The target is a DUF1841 family protein from Thermoanaerobacterales, possibly just one domain of it, and the binder is a nanobody.

Target sequence: MSNKYLRKSLLQVINNQIRNNDPPCTKQTFERLVKTSYPQKRAKEMIAAVLIEEMFYIMKQNKPFDEESFCKKLNDLG

Starting design: QVQLVESGGGLVQPGGSLRLSCAASGSDFVIVTMGWYRQAPGEQRESVASMDFLGKTKYADSVKGRFTISRDNAKNTVALQMNSLKPEDTAVYYCHALTLTYRRAEDYWGQGTQVTVSS

Numbering runs sequentially along each chain, not by an antibody scheme. All structures and outcomes here are model predictions, not experimental measurements.

The starting design sits on a largely helical surface. Binder V30, V32, T33, D52, F53, L54 and L100 gather around a hydrophobic patch that includes target M55, F56, I58 and M59. Binder D28, Y102 and R103 meet a polar stretch formed by target N16, Q17 and D22. Each candidate makes one swap in the template, the best design so far, and is compared with it.

## Candidate 1: F53->Y

In the binder's CDR2, F53 rests against target L6, M55, F56 and M59. With F53->Y, predicted binding is weaker, and no reliable pose emerges. The added hydroxyl may be hard to accommodate among these nonpolar side chains.

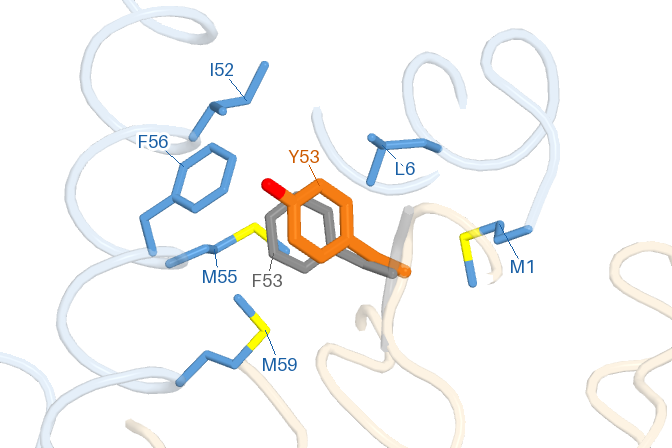
F53->Y laid onto the template's pose near target L6, M55, F56 and M59, with the old side chain gray, the new one orange and target residues blue. Each close-up shows one of several predicted models, with close polar atoms joined by dashes; the text goes by what most predictions agree on, which may be fewer bonds.

## Candidate 2: V30->I

V30->I enlarges a CDR1 residue that touches target S9 and M55. The candidate ranks worse. Its placement on the target is uncertain, so crowding by the extra carbon is only a guess.

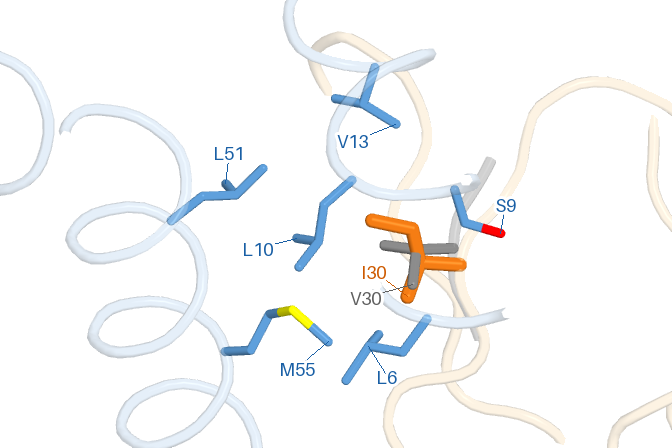
V30->I near target S9, V13 and M55.

## Candidate 3: R103->S

R103, in CDR3, lies against target D22 and forms salt bridges with D22 and E67. R103->S has a large positive predicted effect and becomes the template.

Serine hydrogen-bonds to target D22 and nestles against it and F65. Elsewhere, binder V30 reaches target V13, while binder D28 loses its hydrogen bond to target N16. A small polar group probably lets the loop settle better, and exposed salt bridges often contribute little because water competes for the charges.

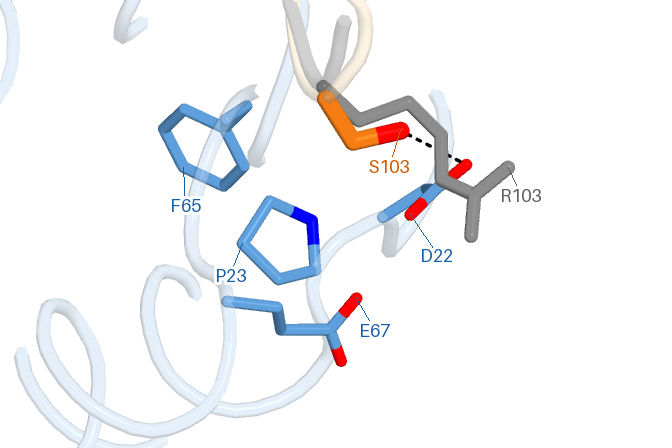
R103->S near target D22, F65 and E67.

## Candidate 4: F53->E

F53->E puts a carboxylate where the ring meets target L6, M55, F56 and M59. The modelled interaction gets much weaker, with no dependable pose. Burying a charge without a partner is likely to be costly.

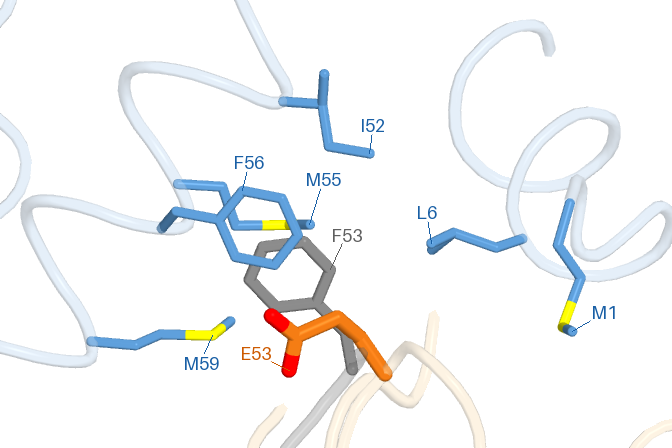
F53->E near target L6, M55, F56 and M59.

## Candidate 5: V30->I

V30->I returns on the updated template, where valine touches target S9, V13 and M55. The predicted effect is negative. Isoleucine keeps those neighbours and adds target L10, but binder S103 fits less closely against target D22. Extra bulk here may shift the binder at the expense of another loop.

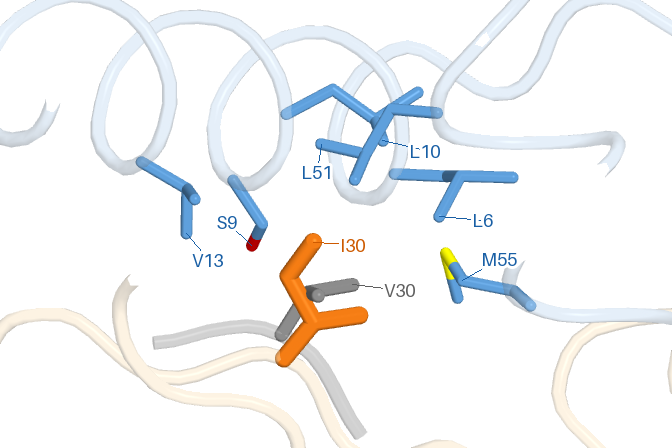
V30->I near target S9, L10, V13 and M55.

## Candidate 6: L54->A

L54->A shortens a CDR2 side chain that only grazes target F56. This candidate is predicted to bind more weakly. Alanine makes no lasting contact, which suggests that leucine's light touch helps cover the edge of the hydrophobic patch.

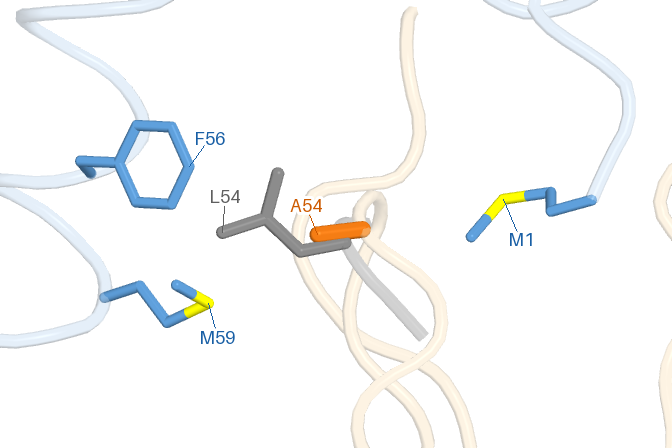
L54->A near target F56 and M59.

## Candidate 7: Y102->Q

Y102, in CDR3, lies along target N16, Q17 and D22, and its backbone hydrogen-bonds to Q17. With Y102->Q, predicted binding is stronger, and the swap joins the template.

Glutamine keeps the backbone bond and adds hydrogen bonds to target N16, N20 and D22. Binder V30 also reaches target L10, though binder S103 loosens against D22. A flexible amide, able to both donate and accept hydrogen bonds, seems to suit this polar stretch better than a ring.

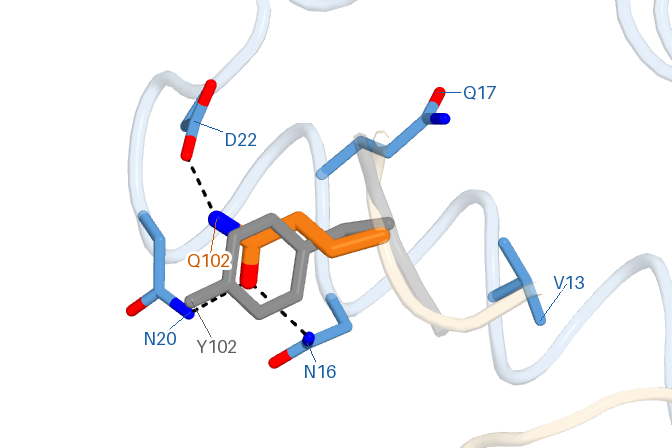
Y102->Q near target N16, Q17, N20 and D22.

## Candidate 8: V32->I

V32->I adds a carbon to a CDR1 residue now touching target M55 and M59. The modelled interaction gets stronger, so this swap is carried forward too. Isoleucine extends to target I58, and binder L100 gains contact with target M55. The larger side chain probably fills spare room in the hydrophobic patch.

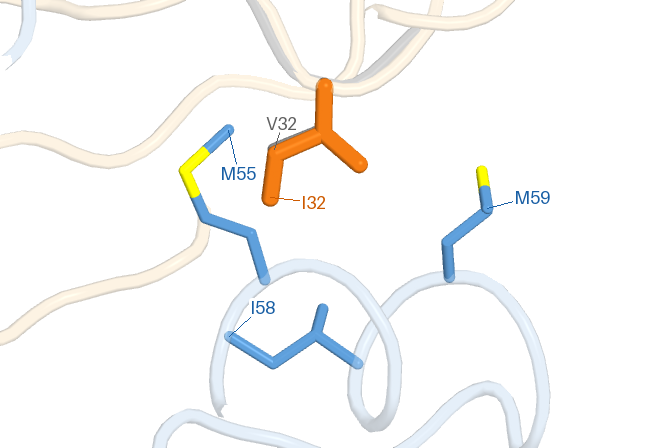
V32->I near target M55, I58 and M59.

## Candidate 9: A105->S

A105->S adds a hydroxyl to a CDR3 residue resting on target I58. The ranking is essentially unchanged, and the template keeps alanine. Serine still meets I58 and hydrogen-bonds to the backbone of target F65, but that bond may only repay the cost of taking the hydroxyl out of water.

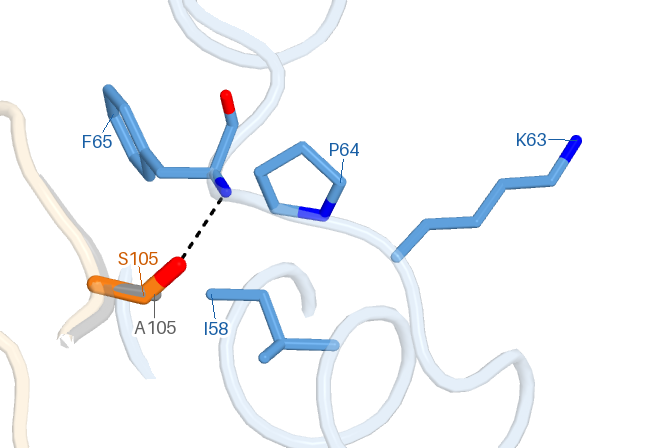
A105->S near target I58 and F65.

## Candidate 10: D28->V

In CDR1, D28 leans on target N16. The candidate carrying D28->V ranks worse. Valine touches target Q12 and V13 instead of N16, and this mostly polar, exposed spot plausibly suits aspartate better.

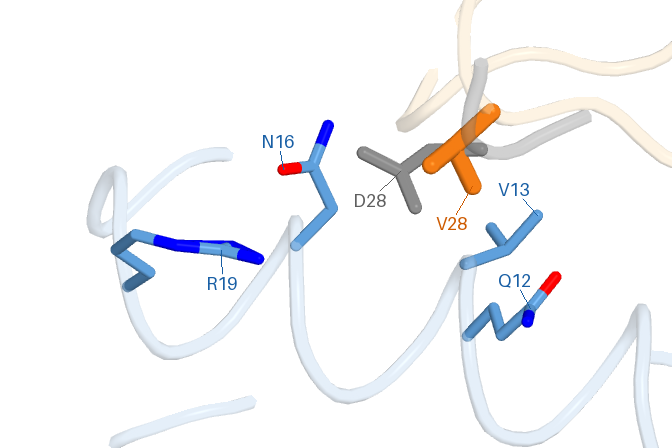
D28->V near target Q12, V13 and N16.

## Candidate 11: G55->D

G55->D gives a side chain to a binder CDR2 position with no persistent target contact. Predicted binding stays about level, and glycine is retained. Aspartate touches target M1 and hydrogen-bonds to its backbone, but a chain end is usually mobile and may offer little anchorage.

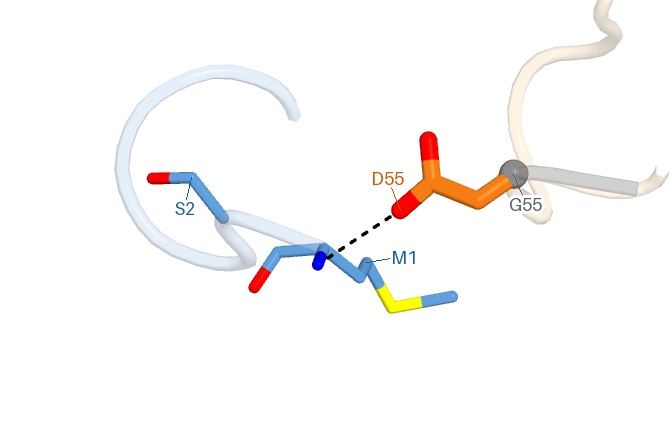
G55->D near target M1 and S2.

## Candidate 12: I31->N

I31->N makes a CDR1 residue polar where it only brushes target M55. The predicted effect is strongly negative. Asparagine makes just a glancing contact with target M1, and binder Q102 loses its hydrogen bonds to target N20 and D22. Direct contacts at position 31 do not explain so large a drop; isoleucine may support the shape of the binder's loops.

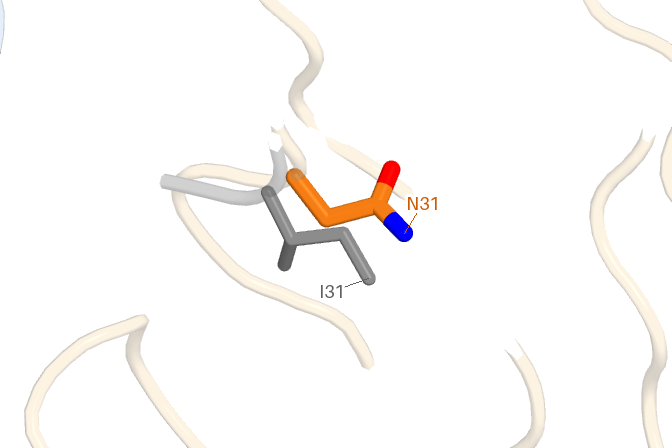
I31->N, with no target residue close enough to be drawn.

## Candidate 13: I32->R

Binder I32 sits against target M55, I58 and M59. I32->R ranks far worse, and the model cannot place the binder with confidence. A site that welcomes a slightly larger hydrocarbon probably cannot house a long, charged side chain.

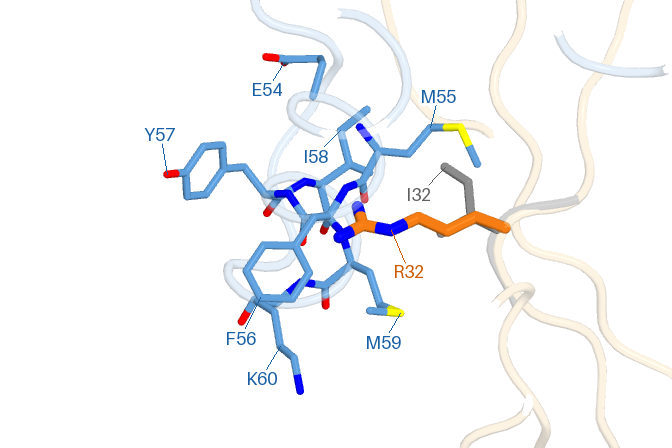
I32->R laid onto the template's pose near target M55, I58 and M59.

## Candidate 14: F29->I

F29->I removes a CDR1 ring that has only slight contact with target S9 and V13. The modelled interaction gets weaker. Isoleucine skims the same residues, while the hydrogen bond to target N16 passes from binder Q102 to binder D28. The local contacts offer no explanation, though the ring may help hold CDR1 in position.

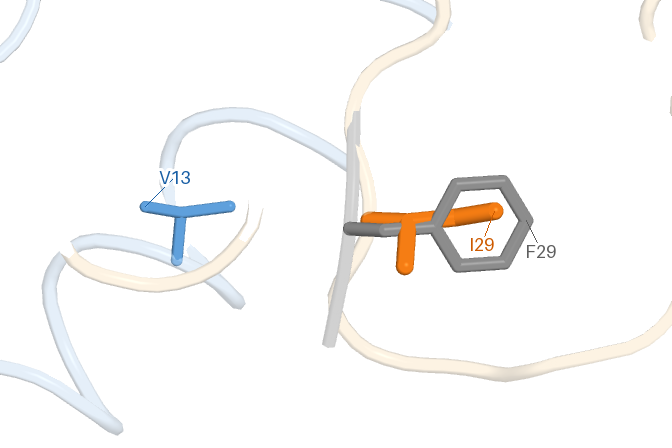
F29->I near target V13.

## Candidate 15: F53->E

F53->E is tried on the current template, where the ring still meets target L6, M55, F56 and M59. Predicted binding is far weaker, again without a trustworthy pose. The gains made elsewhere apparently cannot offset a charge in this patch.

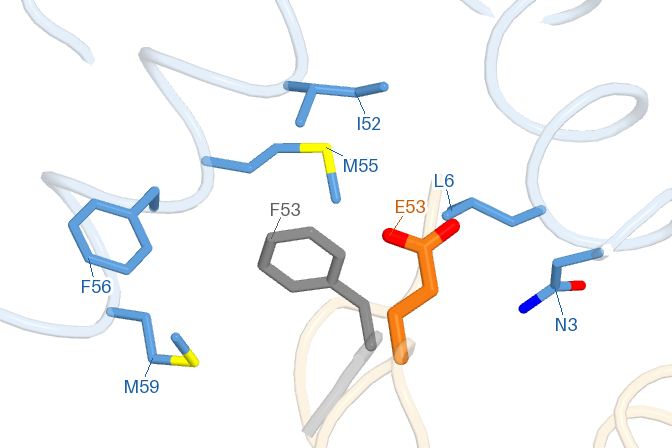
F53->E laid onto the template's pose near target L6, M55, F56 and M59.

## Candidate 16: F53->M

F53->M offers a flexible nonpolar chain to the ring's neighbours, target L6, M55, F56 and M59. The candidate is predicted to bind much more weakly. Methionine reaches target M55 and F56 but not L6 or M59. Taken with the tyrosine and glutamate results, this suggests the site needs both a broad ring and a fully nonpolar surface.

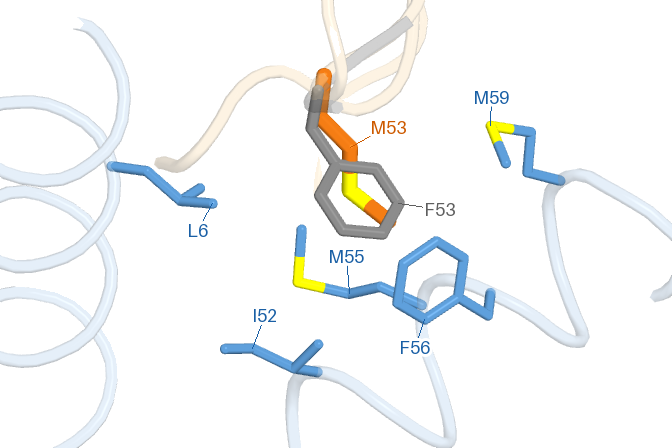
F53->M near target L6, M55, F56 and M59.

## Candidate 17: S103->W

Binder S103 hydrogen-bonds to target D22 and touches F65. For S103->W, the predicted effect is negative. Tryptophan also bonds to D22 and spreads over target D22, P23 and F65, while binder Q102 now bonds to the backbone of D22 instead of its side chain. As with arginine, bulk here may keep CDR3 from its preferred seat.

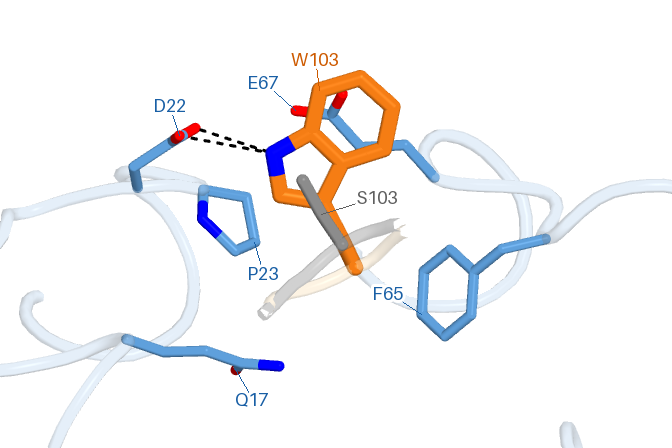
S103->W near target D22, P23 and F65.

## Candidate 18: Q102->V

Q102->V replaces the amide that hydrogen-bonds to target N16, N20 and D22. It ranks worse. Valine keeps the backbone bond to target Q17 and touches Q17 and D22, but cannot form side-chain hydrogen bonds. Those bonds are the likely source of glutamine's advantage over both valine and tyrosine.

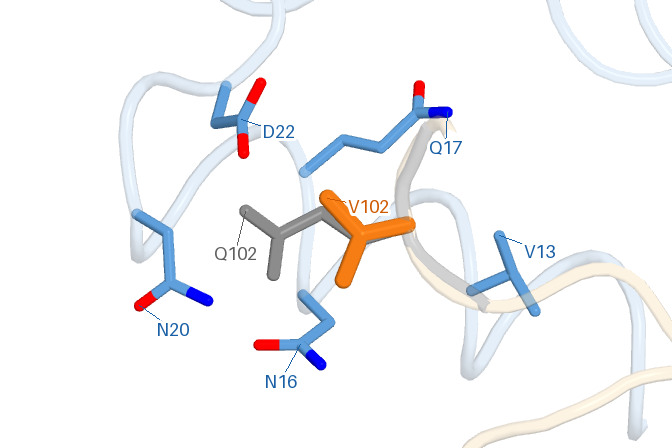
Q102->V near target N16, Q17, N20 and D22.

## Candidate 19: V30->L

Binder V30 now fits among target S9, L10, V13 and M55. With V30->L, the modelled interaction gets much weaker. Leucine loses target V13, binder L100 parts from target M55, and binder Q102 loses its bond to target N16 and its close fit against Q17. Like isoleucine, leucine seems too large, and its different branching may disturb the interface further.

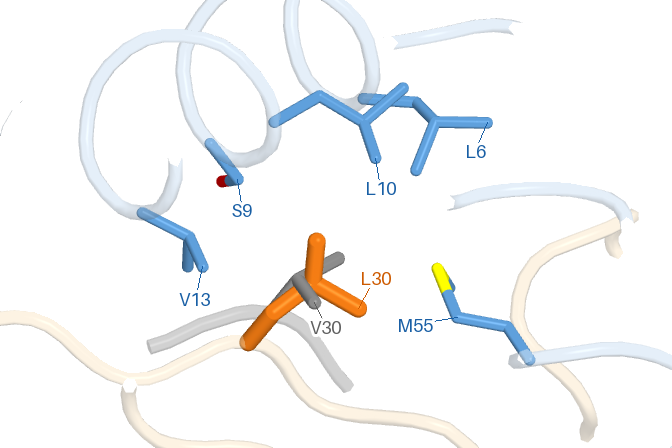
V30->L near target S9, L10, V13 and M55.

## What this target wants

The best design carries V32->I/Y102->Q/R103->S. It ranks far better than the start, and its interface is predicted with confidence.

Final sequence: QVQLVESGGGLVQPGGSLRLSCAASGSDFVIITMGWYRQAPGEQRESVASMDFLGKTKYADSVKGRFTISRDNAKNTVALQMNSLKPEDTAVYYCHALTLTQSRAEDYWGQGTQVTVSS

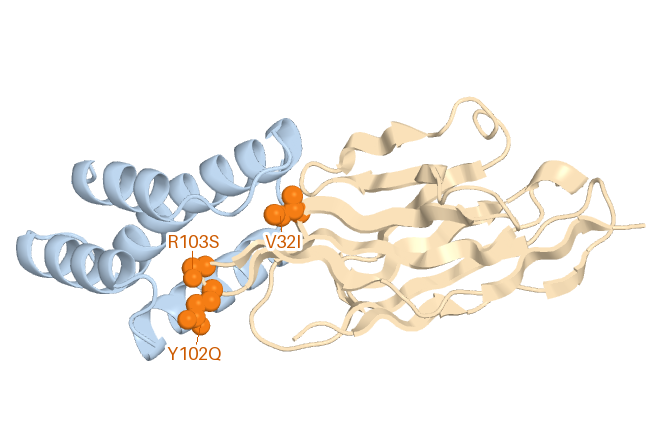
The whole final complex, with the target pale blue, the binder pale orange and the side chains changed by V32->I/Y102->Q/R103->S as orange spheres.

The predictions favor a closely fitted nonpolar core around target M55 and M59. On the binder, that means phenylalanine at 53, a compact valine at 30 and isoleucine at 32. Binder L100, never varied, joins this core through target L51, M55 and F65. Binder F29, I31 and L54 are worth keeping despite their slight target contact.

Along target N16, Q17, N20 and D22, the predictions favor modestly sized polar side chains on the binder: glutamine at 102, serine at 103 and aspartate at 28.

They disfavor charge at binder positions 32 and 53, a hydroxyl or a flexible chain at 53, and extra bulk at 30 or 103. New hydrogen bonds at the margins, from binder positions 55 and 105, bring no predicted gain. Added contacts appear to help only when the rest of the interface stays well seated.